Shaping a nanobody against a bacterial lipoyl-binding domain

The starting design was a nanobody modelled against a bacterial lipoyl-binding domain-containing protein, with all three CDR loops and some framework in contact. Every effect on binding described here, like every structure, was computed rather than measured. Residues are numbered sequentially along each chain, not by an antibody scheme.

Target: MFRVPGNPQIYFNENDCWAYVIGNRARIGVTDFVQQNLSDILYFTPPEIGAEIDQFGEVGEIESSKSVFELISPVTGKVISVNKTLEQKPELINENPYESGWVAEIELTDFESDKELLIGFDKYFEIIKKKVEDLNG

Starting nanobody: QVQLVESGGGLVQPGRSLRLSCAASGYTISGHLMAWYRQAPGKQRELVASIITPEFTEYADSVKGRFTISRDNGKNTVYLQMNSLKPEDTAVYYCNVVVKNYWGQGTQVTVSS

Backbone model:
Amino acid sequence: MFRVPGNPQIYFNENDCWAYVIGNRARIGVTDFVQQNLSDILYFTPPEIGAEIDQFGEVGEIESSKSVFELISPVTGKVISVNKTLEQKPELINENPYESGWVAEIELTDFESDKELLIGFDKYFEIIKKKVEDLNG
Amino acid sequence: QVQLVESGGGLVQPGRSLRLSCAASGYTISGHLMAWYRQAPGKQRELVASIITPEFTEYADSVKGRFTISRDNGKNTVYLQMNSLKPEDTAVYYCNVVVKNYWGQGTQVTVSS
């Protein structure tokens, strides 16, 4: 038996959340832009493991010194795990938002449809560059 | 105080290689979106390459297949490996922390016979 490894892909929604997709699973989190604007993150409320989430449904919540941010899922599926480290170290979302700062893992159930409403890295880079210029400008 | 210091530029012949480094201090770059830009005399600054994670990088069409962006988080440093250099690659190269809009002072690359 032979198998070709999955080709990993990263996607973004307009709510500044990312999905790192391999096969039928995805990890999700918030972008660098979110953690920068929230400042120090103090608390993460994870979704329930086993919860069924629609694309653009709420999948947890982070609280910072400045405000509360609802994480809006880029993908449809079932929550199969959460990042337990964030209970003790929510600042990982500030320090490493795209890697160790992941928040939940989703078993995908409708990704081909979801994908049509998601943004790839190249388009996201242009969006974030413009948002950063507008804040400084 | 955040500083980004580019190095590794120089004068090289067409077809040669250079490796640029961007060392950051006062800011930990691990896990953050980083980019290399360049600016030739009389031209606007243009994106060359960007990196989110080692698996997710993007390049300007003019450098695809010749340039590679990478990072060493232990050294708090971003690299740009530039192979098969052309005179059109002549520019000042800048490192950028995209979200913070932090820029280095730049390093000159000149490709000339």

CDR1 lay against target D32 and reached the helix carrying target F121 and F125, which also met the framework and the other loops. CDR2 extended to target Y98 and E99 and the strands bearing I10 and Y20, while CDR3 touched target D32, F33, Q36 and V132. Each step mutated the template, the best nanobody so far, and was compared with it.

The first step was L33I in CDR1. The leucine packed against target F121 and F125, and its backbone hydrogen-bonded to target D32. The variant was a comparable predicted binder and was not kept. Isoleucine retained the backbone bond and F125 but exchanged F121 for target Y98, apparently an even trade between aromatic neighbours.

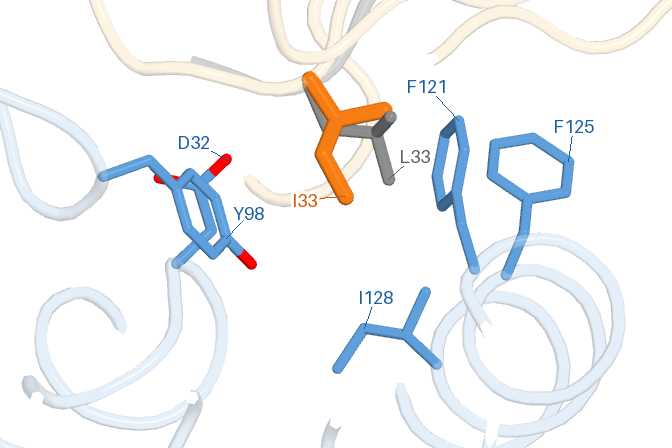
L33I near target D32, Y98, F121 and F125, with the old side chain gray, the new one orange and target residues blue. Only one of the repeated predictions is pictured each time, with dashes for its possible hydrogen bonds; some don't hold up in repeat predictions, and the text doesn't count them.

Next came L33M/F56P/N101P. Besides the leucine, this replaced F56 in CDR2, which covered target P8, Q9, I10 and Y20, and N101 in CDR3, which touched target V132. The result was a far poorer predicted binder, with no reliable placement on the target. Proline restricts the backbone and may have distorted either loop, though no single mutation could be blamed.

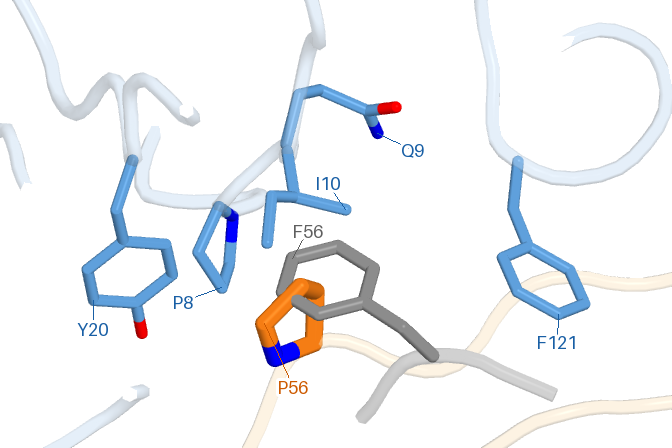
F56P beside target P8, Q9, I10 and Y20.

In H32Y/L33I/V99S, the leucine changed along with H32, which touched target P97 and hydrogen-bonded to target D32 and the E95 backbone, and V99 in CDR3, which packed against target D32 and F33. This was a better predicted binder and became the template. The tyrosine hydrogen-bonded to target Q36, the serine to target D32, and the isoleucine reached target Y98 while keeping both phenylalanines. Binder S30 and G31 also gained hydrogen bonds to the target E95 backbone, and G31 to target Q35. This polar network plausibly helped, although the mutations' shares could not be separated.

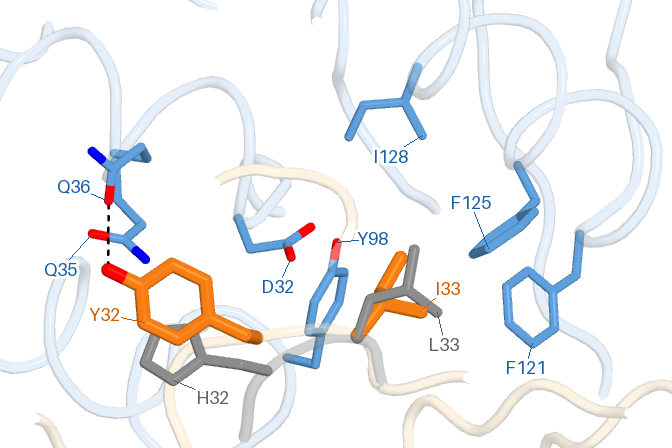
H32Y and L33I near target D32, Q35, Q36, Y98, F121 and F125.

S30G/I52F/T57D altered CDR1 and CDR2. Binder S30 bonded to the target E95 backbone, I52 sat among target I10, F12, Y98 and F121, and T57 only grazed F121. The variant was a much poorer predicted binder, and no trustworthy complex emerged. A lost hydroxyl, added bulk or a new negative charge could each have contributed.

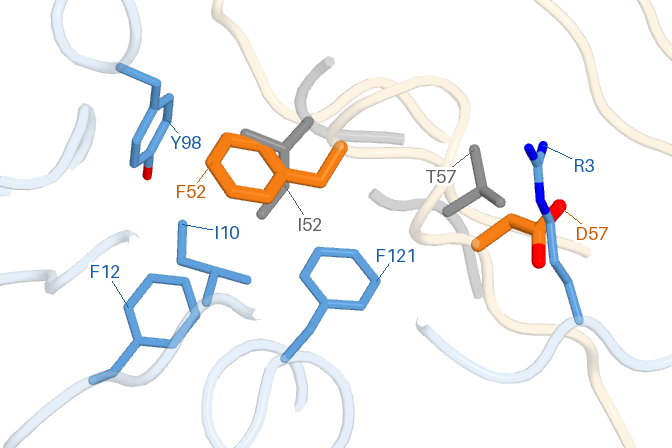
I52F and T57D near target I10, F12, Y98 and F121.

F56N replaced the ring lying across target P8, Q9, I10 and Y20. It gave a poorer predicted binder. Asparagine touched only I10, and hydrogen bonds disappeared from binder E55 to target Y20 and from binder Y32 and K100 to target Q36. A small polar amide was probably an inadequate cover for this largely nonpolar patch.

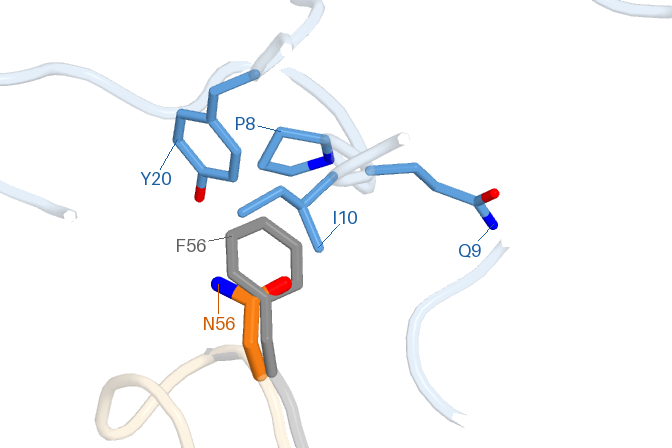
F56N beside target P8, Q9, I10 and Y20.

I52F then appeared alone, changing the isoleucine enclosed by target I10, F12, Y98 and F121. This was a far poorer predicted binder, again without a dependable pose. The pocket seemed too tight for a phenyl ring, which would be enough to account for the earlier triple mutant containing it.

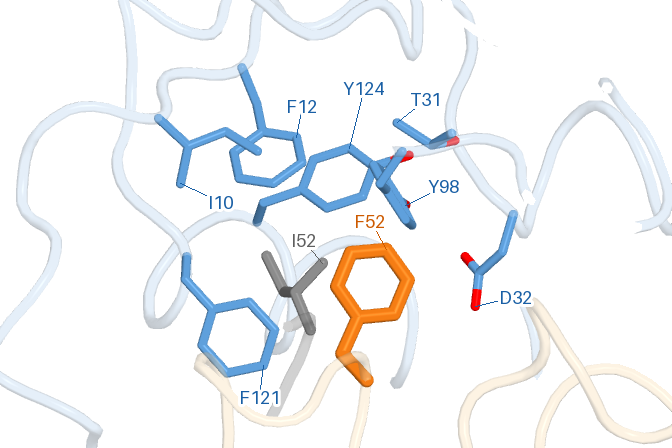
I52F among target I10, F12, Y98 and F121.

The neighbouring step was T53L, at a CDR2 threonine resting on target E99. A better predicted binder resulted and took over as the template. Leucine kept E99 and also reached target Y98, so its longer hydrocarbon side chain probably buried more of that ring.

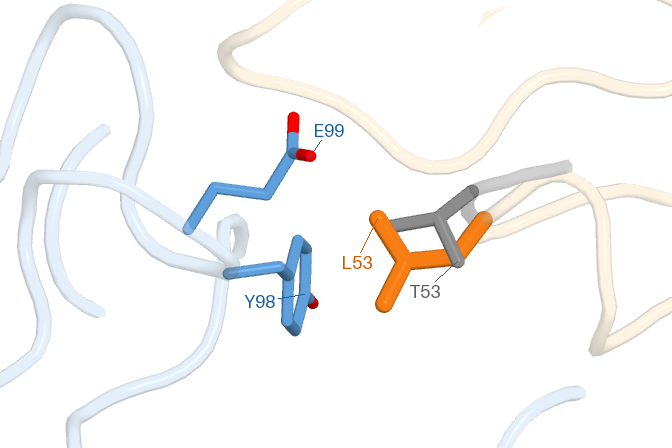
T53L beside target Y98 and E99.

I33Y changed the CDR1 isoleucine packed against target D32, Y98, F121 and F125. The variant was a much poorer predicted binder and could not be placed with confidence. A site that accepted both leucine and isoleucine probably lacked room for a rigid ring with a hydroxyl tip.

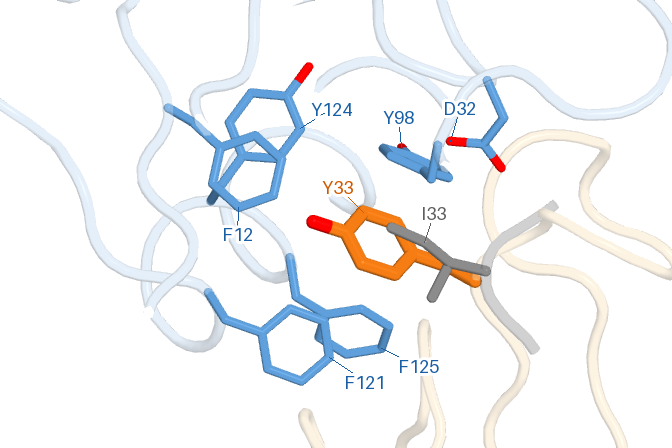
I33Y among target D32, Y98, F121 and F125.

I51R replaced a CDR2 residue that scarcely met target F121. It too was a far poorer predicted binder. Arginine made equally little contact, and the changes elsewhere looked favourable: binder S50 reached target F121, binder R71 formed a salt bridge with target E99, and binder E58 no longer sat near the like charge of target D122. The contacts did not explain the loss. This position usually faces a nanobody's core, so a charge may have disturbed the loop's support.

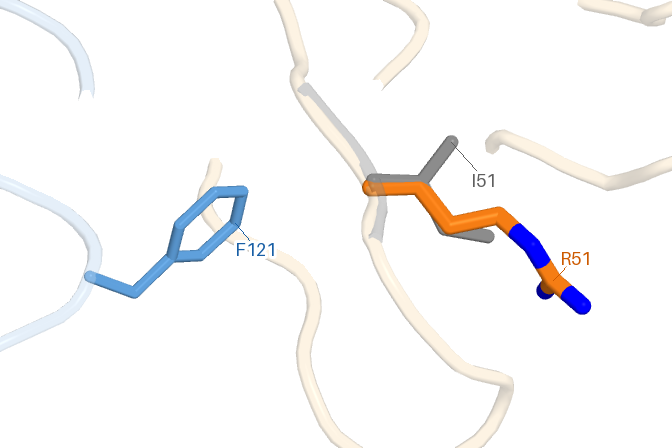
I51R near target F121.

S30L/Y32P/F56P replaced the serine bonded to the target E95 backbone, the tyrosine against target D32, Q35 and Q36, and the phenylalanine over target P8, Q9, I10 and Y20. The outcome was a much poorer predicted binder with no credible pose. Removing hydrogen-bonding groups and rings while constraining both loops offered several possible causes.

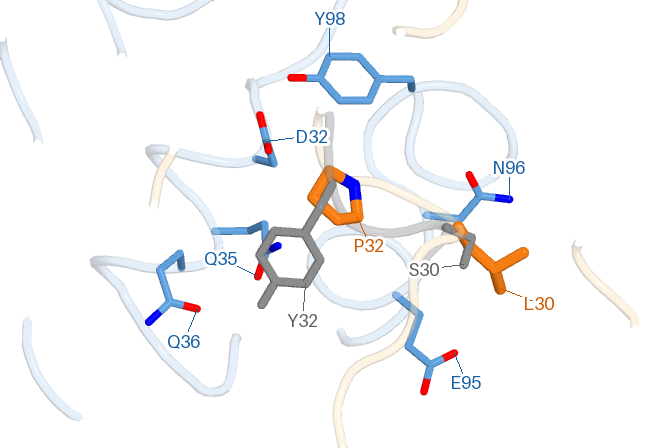
S30L and Y32P laid onto the template's pose, near target D32, Q35, Q36 and E95.

F56I/E58S/K100L changed that same phenylalanine, a CDR2 glutamate touching target F121 and the negatively charged D122, and a CDR3 lysine hydrogen-bonded to target Q36. This proved a better predicted binder and was carried forward. The isoleucine packed against target I10, Y20 and F121, the serine hydrogen-bonded to D122, and the leucine rested on Q36. Replacing charge repulsion with a hydrogen bond was a likely benefit, but no step isolated it.

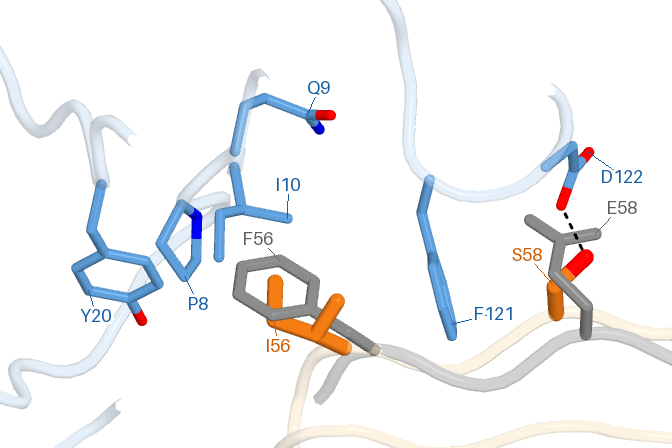
F56I and E58S near target I10, Y20, F121 and D122.

Y27F removed a CDR1 hydroxyl that hydrogen-bonded to target Q36. The variant was a better predicted binder and became the template. Phenylalanine made no persistent contact with the target, leaving the gain unexplained by the interface. The lost bond was evidently dispensable in the model.

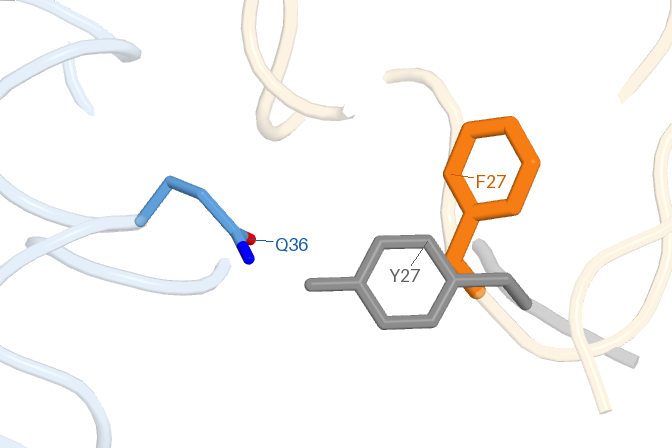
Y27F near target Q36.

I52V/V98M/S99F changed the isoleucine in the CDR2 pocket and two CDR3 residues. Binder V98 packed against target F125, I128 and K129, and binder S99 hydrogen-bonded to target D32 and the F33 backbone. The combination was a far poorer predicted binder. The new valine no longer reached target I10 or F12, methionine traded target K129 for F33, and phenylalanine lay on target Q36 without the serine's bonds. Binder L100 and N101 also lost their contacts, suggesting that an underfilled pocket and a displaced CDR3 may both have mattered.

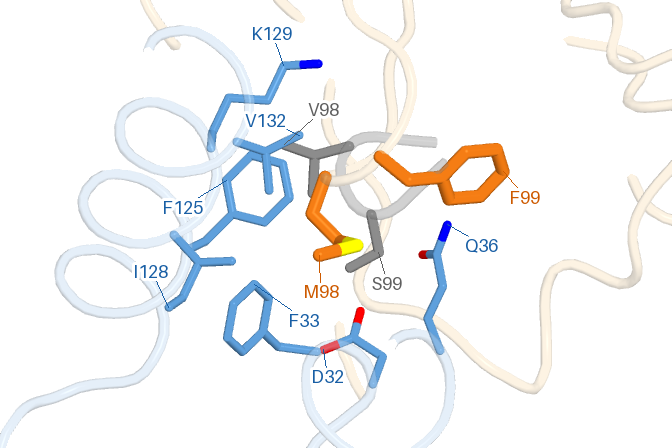
V98M and S99F near target D32, F33, Q36, F125, I128 and K129.

S30A/I33Y/L100M replaced the serine bonded to the target E95 backbone, the isoleucine against target D32, Y98, F121 and F125, and the leucine on target Q36. It was a much poorer predicted binder, lacking a reliable pose. I33Y had done this alone, so little could be learned about its companions.

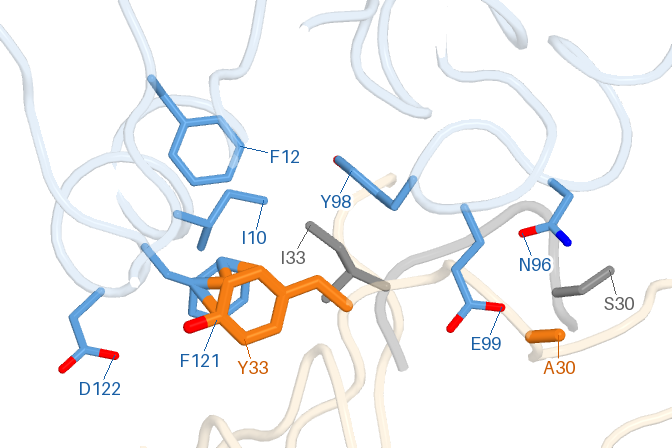
S30A and I33Y near target N96, Y98, E99 and F121.

I56V shortened the CDR2 side chain touching target I10, Y20 and F121. The variant was about as good a predicted binder, and the template stood. Valine kept I10 and F121 but lost Y20, while binder L53 lost target Y98. A smaller hydrophobic group apparently sufficed here.

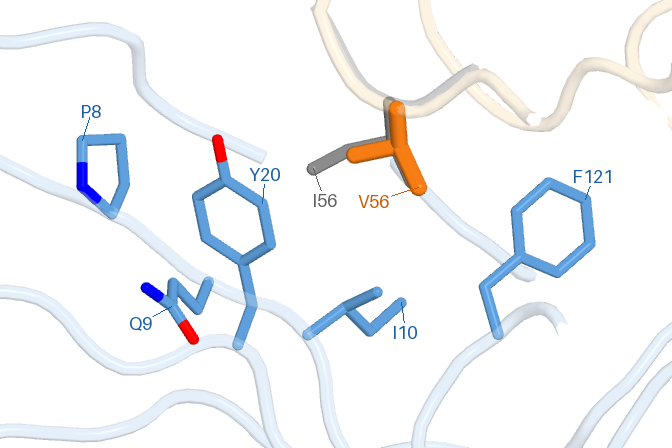
I56V beside target I10, Y20 and F121.

The best design carried Y27F/H32Y/L33I/T53L/F56I/E58S/V99S/K100L. It was a far better predicted binder than the start, with a confidently modelled interface.

Final nanobody: QVQLVESGGGLVQPGRSLRLSCAASGFTISGYIMAWYRQAPGKQRELVASIILPEITSYADSVKGRFTISRDNGKNTVYLQMNSLKPEDTAVYYCNVVSLNYWGQGTQVTVSS

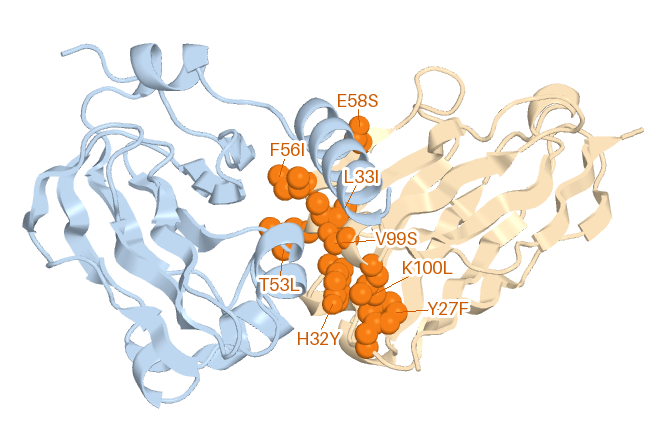
The final complex, with the target pale blue, the nanobody pale orange and side chains that differ from the start as orange spheres.

Overall, the predictions favoured closely fitting aliphatic side chains against the target's aromatic surface of F12, Y98, F121 and F125. That meant isoleucine or leucine at binder position 33, isoleucine at 52 and leucine at 53, with the framework and binder V98 also covering target F125. Binder position 56 was more flexible about size but preferred a hydrophobic residue over target I10.

Along the polar edge formed by target D32, Q35, Q36 and E95, the favoured designs offered hydrogen bonds from the CDR1 backbone and from binder S30, Y32 and S99. They also had a neutral serine at binder position 58 near target D122, though the side chains in this polar group were never tested singly. Phenylalanine was preferred to tyrosine at binder position 27. The predictions argued against aromatic rings at binder positions 33 and 52, arginine at 51 and asparagine at 56, and, less certainly, against new prolines in the contacting loops.